Variants of a minibinder against a Bacteroidota thioredoxin

Target thioredoxin: MMKTIENNKDYETLIGQEKPILLDFYADWCGPCQSLLPIVEKLATEYEGKIEIQKVNVDKNSGLASKFGVRSIPSLFFLKKGKVVDKLNGAVPESVIREKLEVLLN

Starting binder, 75 residues: GEEEENEIVEKFIAYFQKDPNGLFYYVDLPPKPTMKDVIEEVKKYAKENNFKSAVVRITTKSGKVYLKDLTKEDQ

The site lay around the thioredoxin's active-site motif, W29 to C33, and the neighbouring loops. Binder residues 23 to 26 ran alongside target residues 71 to 73, with backbone hydrogen bonds from F24 to target I73 and from Y26 to target R71. F24 also rested against target W29 and C30, Y25 against target S72, and L23 against target S72, N89 and G90. From the binder's strands, Y15 and V55 met target W29, while R57 formed a salt bridge with target D59.

All structures and binding outcomes here were computed, and none was measured. Every change was made in the binder, and each mutant was compared with the working design, the best one up to that point.

F24→L/V55→I was predicted to weaken binding. Both residues had touched target W29, one from the loop and one from the second strand, and the mutant could not be placed reliably on the target. Keeping both hydrophobic was apparently not enough, though neither change can be blamed separately.

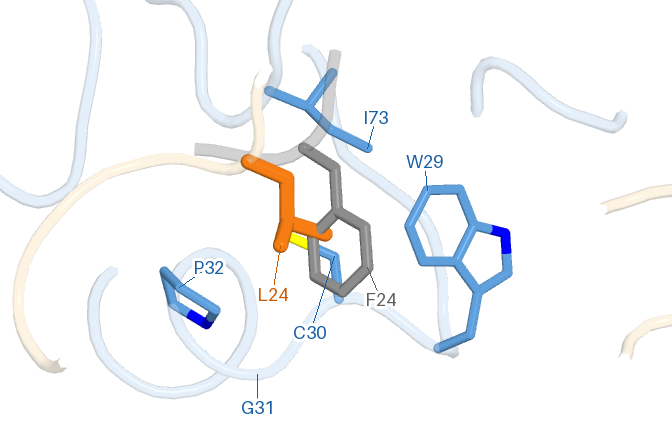
F24→L beside target W29, C30, P32 and I73, with the old side chain gray, the new one orange and target residues blue. These views use one predicted model apiece and draw its polar contacts as dashes; the description keeps to bonds found in a majority of the models.

With F24→K/Y25→V, predicted binding was reduced. The two loop rings had covered target W29, C30 and S72, and no dependable binding arrangement emerged without them. A charged lysine probably suits the nonpolar patch poorly, but the valine may have contributed.

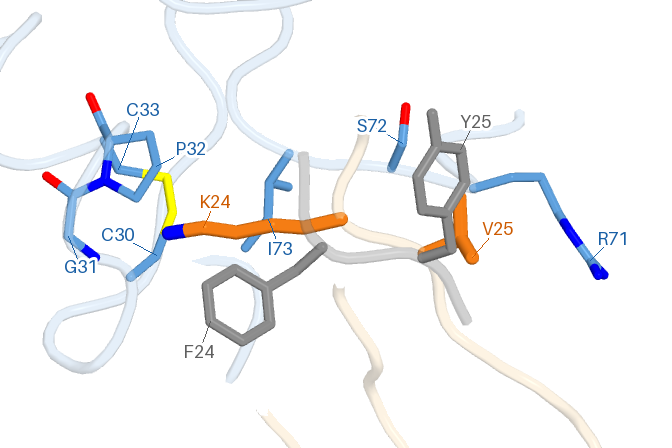
F24→K/Y25→V laid onto the earlier pose, near target C30, P32, S72 and I73.

F24→I/L67→Y was expected to hurt binding. It removed the ring lying on target W29 and C30 and enlarged a third-strand residue that had only grazed target W29 and D59. The mutant's position was too uncertain for new contacts to be read.

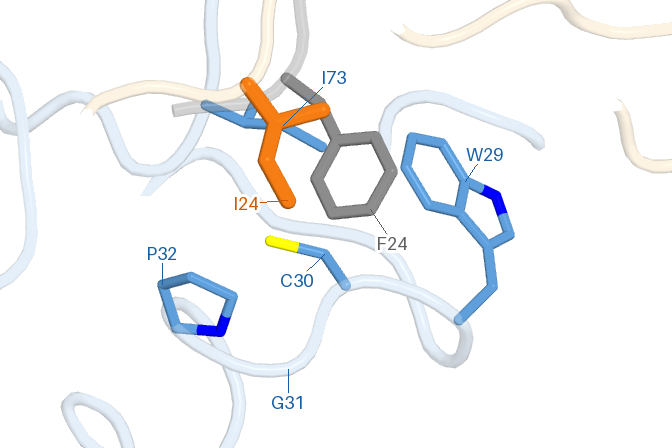
F24→I with target W29, C30, P32 and I73.

Y15→F left predicted binding about unchanged, and the tyrosine was kept. In this first-strand position, phenylalanine lay against target W29 as tyrosine had, suggesting that the hydroxyl added little.

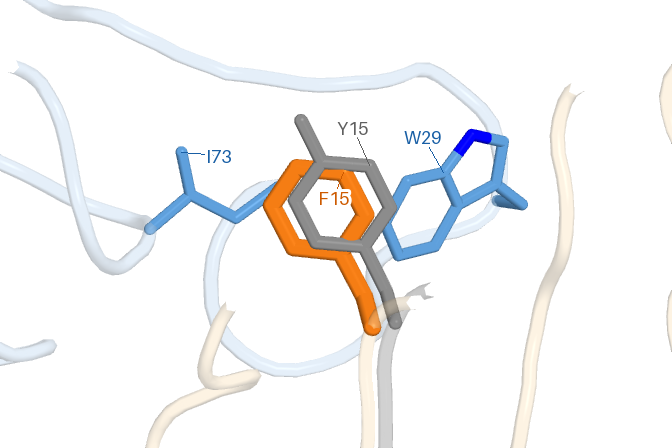
Y15→F next to target W29 and I73.

Y15→I/P20→Y was predicted to impair binding. Y15 had leaned on target W29, while P20 in the loop had just brushed target P32, and the mutant gave no trustworthy complex. Either the loss of a flat ring or the replacement of a rigid proline could have been responsible.

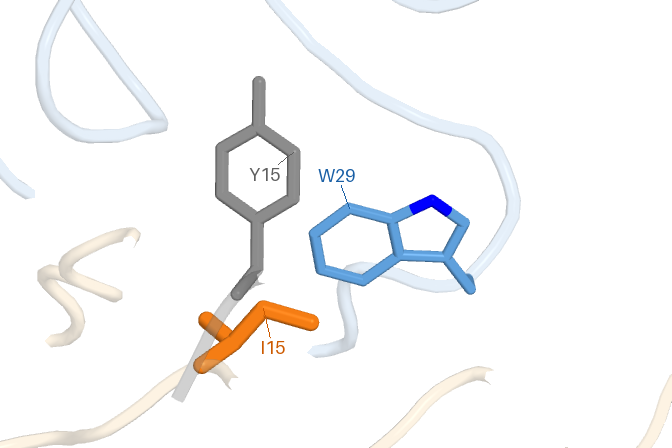
Y15→I beside target W29.

The F24→S mutant was predicted to bind more weakly, and its placement was uncertain. Serine can make the same backbone hydrogen bond to target I73 in principle, but it is small and polar, and probably could not replace the ring over target W29 and C30.

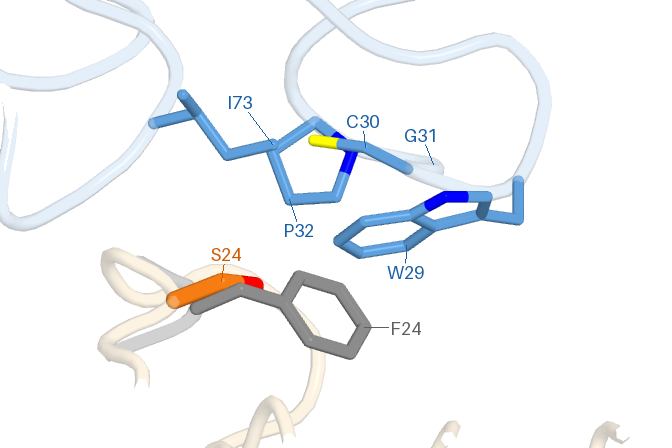
F24→S overlaid on the earlier pose, with target W29, C30, P32 and I73.

Y26→M improved predicted binding and entered the working design. Tyrosine had contacted only target R71. Methionine kept that contact and the backbone hydrogen bond, and also reached target V58 and V70. Its flexible, nonpolar chain seems to have fitted against these valines more readily than a rigid ring.

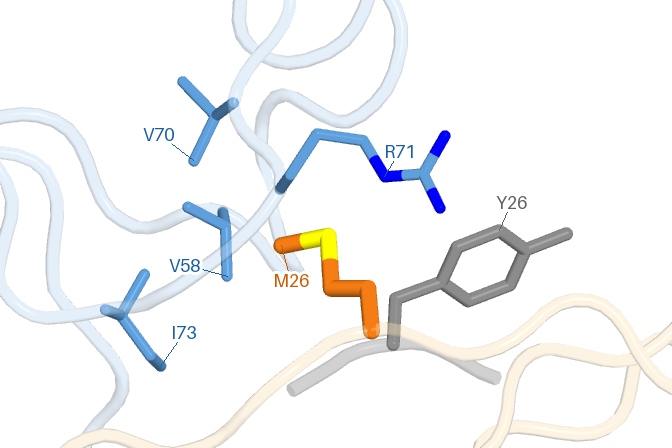
Y26→M among target V58, V70, R71 and I73.

F24→I, made alone on the M26 design, was predicted to weaken binding greatly. Phenylalanine had contacted target W29, C30 and P32, whereas the mutant had no well-defined placement. Isoleucine is hydrophobic too, so the loss points to shape: a chain branched near the backbone probably cannot cover the same surface.

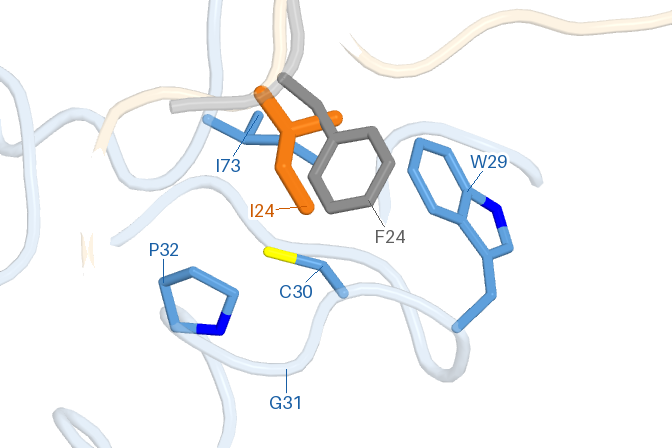
F24→I near target W29, C30, P32 and I73.

The L23→P mutant was predicted to bind much more tightly and became the working design. Leucine had lain against target S72, I73, P74, N89 and G90, while proline only skimmed that surface. Elsewhere, binder Y15 gained contact with target I73 and binder D28 formed a salt bridge with target R71, although M26 lost target V70. Proline's own contacts do not explain the gain. By restricting the backbone, it may have held the loop in a shape suited to the site.

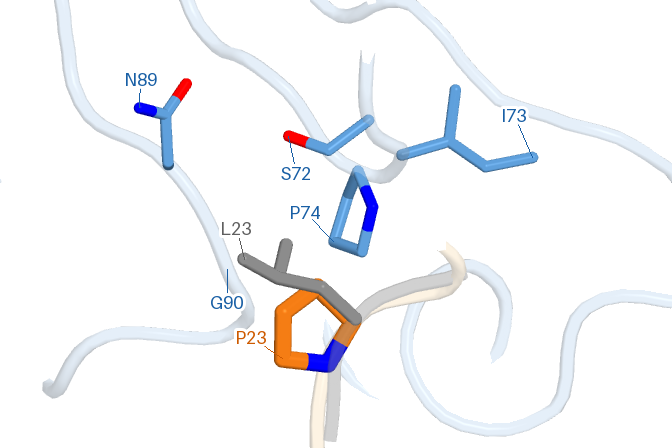
L23→P with target S72, I73, P74, N89 and G90.

Predicted binding was reduced by Q17→M. In the first strand, methionine settled against target P32, which glutamine had scarcely reached, and binder P23 made fuller contact with target S72 and G90. These added contacts leave the loss unexplained.

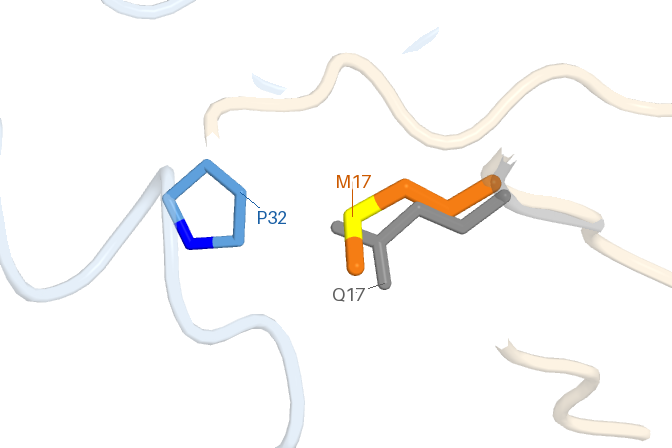
Q17→M beside target P32.

F24→A was expected to hurt binding badly. Alanine retained the backbone hydrogen bond to target I73 and still touched target W29, but contact with target C30 was gone. This suggests that backbone pairing needed a large side chain's packing to go with it.

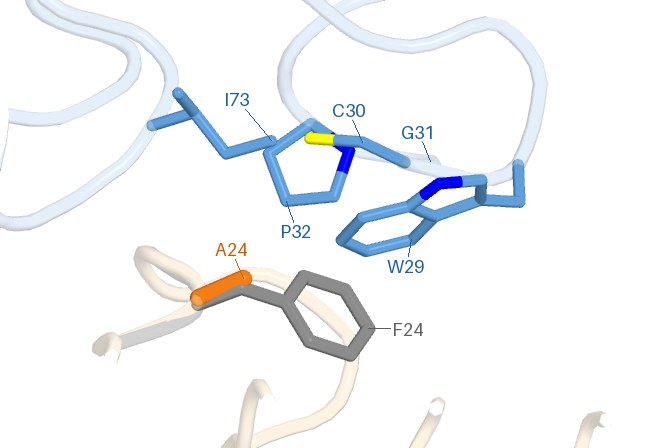
F24→A with target W29, C30, P32 and I73.

Y15→E sharply reduced predicted binding. Tyrosine had by now been touching both target W29 and I73, and the glutamate mutant could not be positioned with confidence. Putting a charge against those nonpolar side chains would probably be costly, on top of losing the ring.

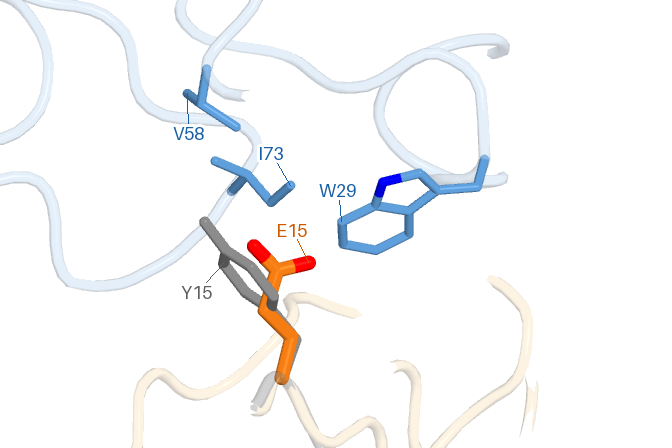
Y15→E laid onto the earlier pose, near target W29, V58 and I73.

V55→E/L67→F was predicted to impair binding severely. In the working design, both strand residues rested on target W29. Glutamate stayed against it, while phenylalanine contacted target D59 instead. The tryptophan thus lost two nonpolar partners, a plausible cause, although each change's share is unknown.

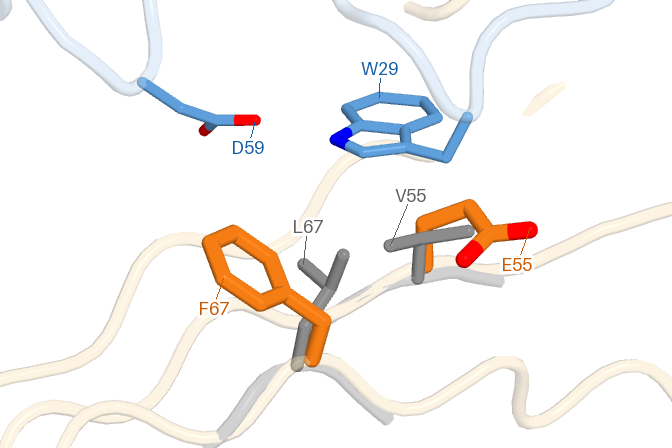
V55→E/L67→F beside target W29 and D59.

The Y15→S/F24→E mutant was predicted to bind far more weakly. The binder sat differently, with S15 against target W29 and C30, and E24 touching target N89 and forming a salt bridge with target K87. Position 24 had lost its backbone bond to target I73. The new charge pair apparently could not make up for that and the two missing rings.

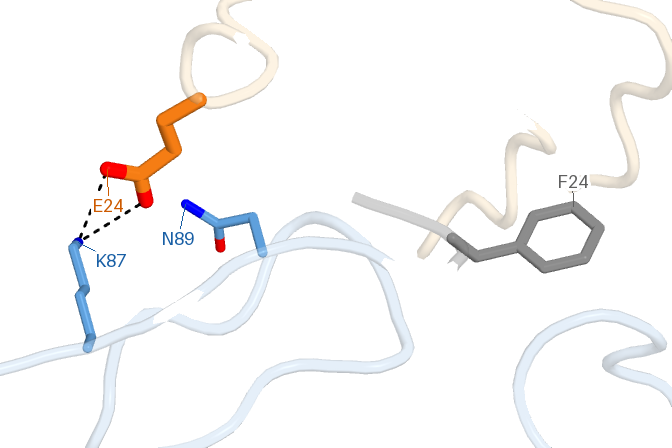
F24→E near target K87 and N89, with the old binder laid onto the new pose.

F24→L on its own greatly reduced predicted binding. Leucine preserved the backbone bond to target I73 and the contact with target W29, but touched target P32 in place of C30. Even this conservative replacement seemed unable to match the broad, flat face of phenylalanine.

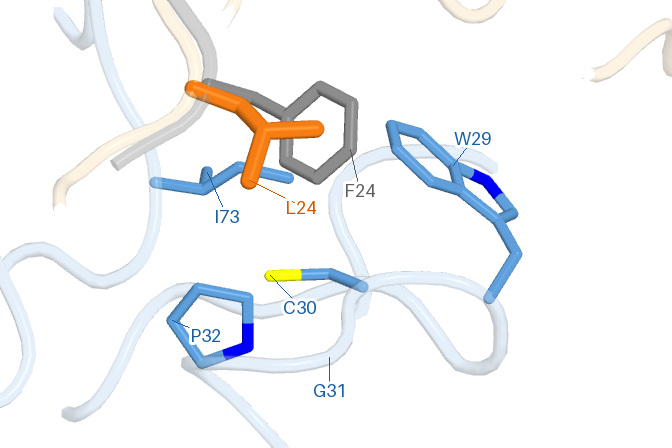
F24→L among target W29, C30, P32 and I73.

G22→A/D74→L was predicted to strengthen binding, and both changes were carried forward. Alanine, like glycine, only brushed target P32, and binder position 74, in another loop, had no lasting target contact before or after. Binder P23 gained packing against target G90. Alanine may have steadied the binding loop, but neither change was tried alone, so the gain belongs to the pair.

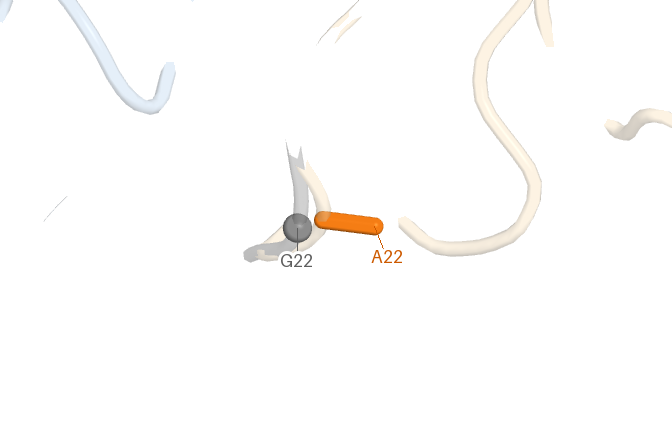
G22→A, with no target residue near enough to be drawn.

With N21→S, predicted binding was essentially unchanged, and asparagine stayed. Both small polar residues made only glancing contact with target P32, consistent with a loop position at the rim of the interface.

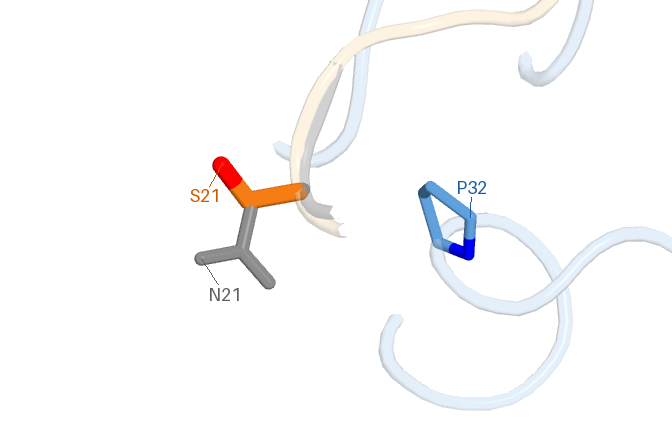
N21→S beside target P32.

A22→I was predicted to weaken binding by a large margin. The binder shifted, position 22 lost its light touch on target P32, and P23 no longer packed against target G90. A bulky, branched residue probably could not be accommodated without disturbing the loop.

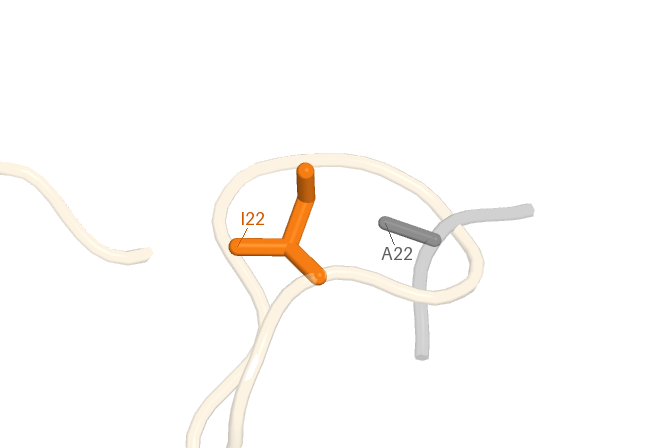
A22→I, with the old binder laid onto the new pose and no target residue close enough to show.

Y15→L was expected to hurt binding severely. The ring that had met target W29 and I73 was removed, and no reliable complex was obtained. Since phenylalanine had been tolerated earlier, this position appears to need an aromatic ring as well as hydrophobicity.

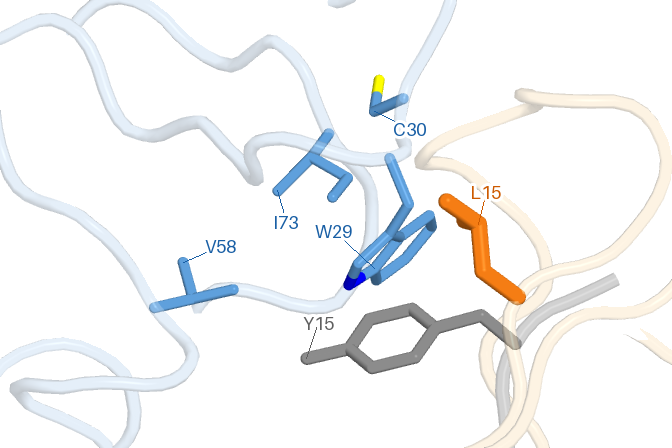
Y15→L overlaid on the earlier pose, with target W29, C30, V58 and I73.

The best design overall carried G22→A/L23→P/Y26→M/D74→L. It was predicted to bind far more tightly than the start, and its interface was modelled with confidence.

Final binder: GEEEENEIVEKFIAYFQKDPNAPFYMVDLPPKPTMKDVIEEVKKYAKENNFKSAVVRITTKSGKVYLKDLTKELQ

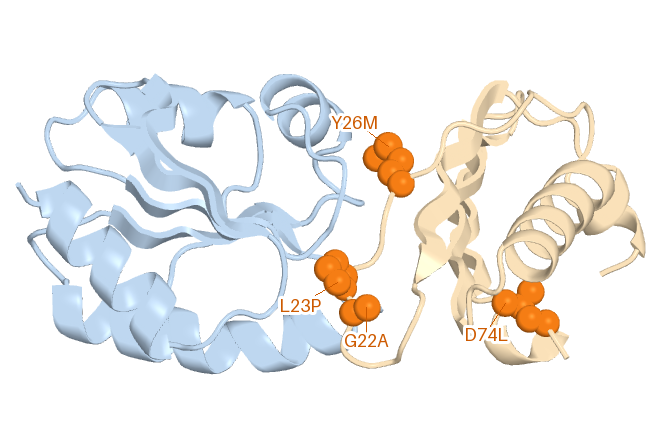
The whole final complex, with the target pale blue, the binder pale orange and side chains that differ from the start as orange spheres.

The predictions favor a binder that surrounds target W29 with aromatic and other nonpolar side chains while pairing its loop backbone with target R71 and I73. Binder position 24 called for phenylalanine over target W29 and C30, and every replacement tried, even leucine or isoleucine, reduced predicted binding. Position 15, against target W29 and I73, accepted tyrosine or phenylalanine but not leucine or glutamate. Binder V55 and L67 completed the nonpolar surround, though they were only ever changed in pairs of substitutions.

Along the binder loop, the predictions favor a small residue at 22, proline at 23 and methionine at 26. The final model also placed binder Y25 on target S72, R57 on target D59, and D28 in a salt bridge with target R71, none of which was tested separately. The things to avoid are losing either ring at 15 or 24, placing charges against target W29, and adding branched bulk at 22. Extra contact alone was a poor guide, since predicted binding fell when methionine at 17 touched more of the target and rose greatly when proline at 23 touched less.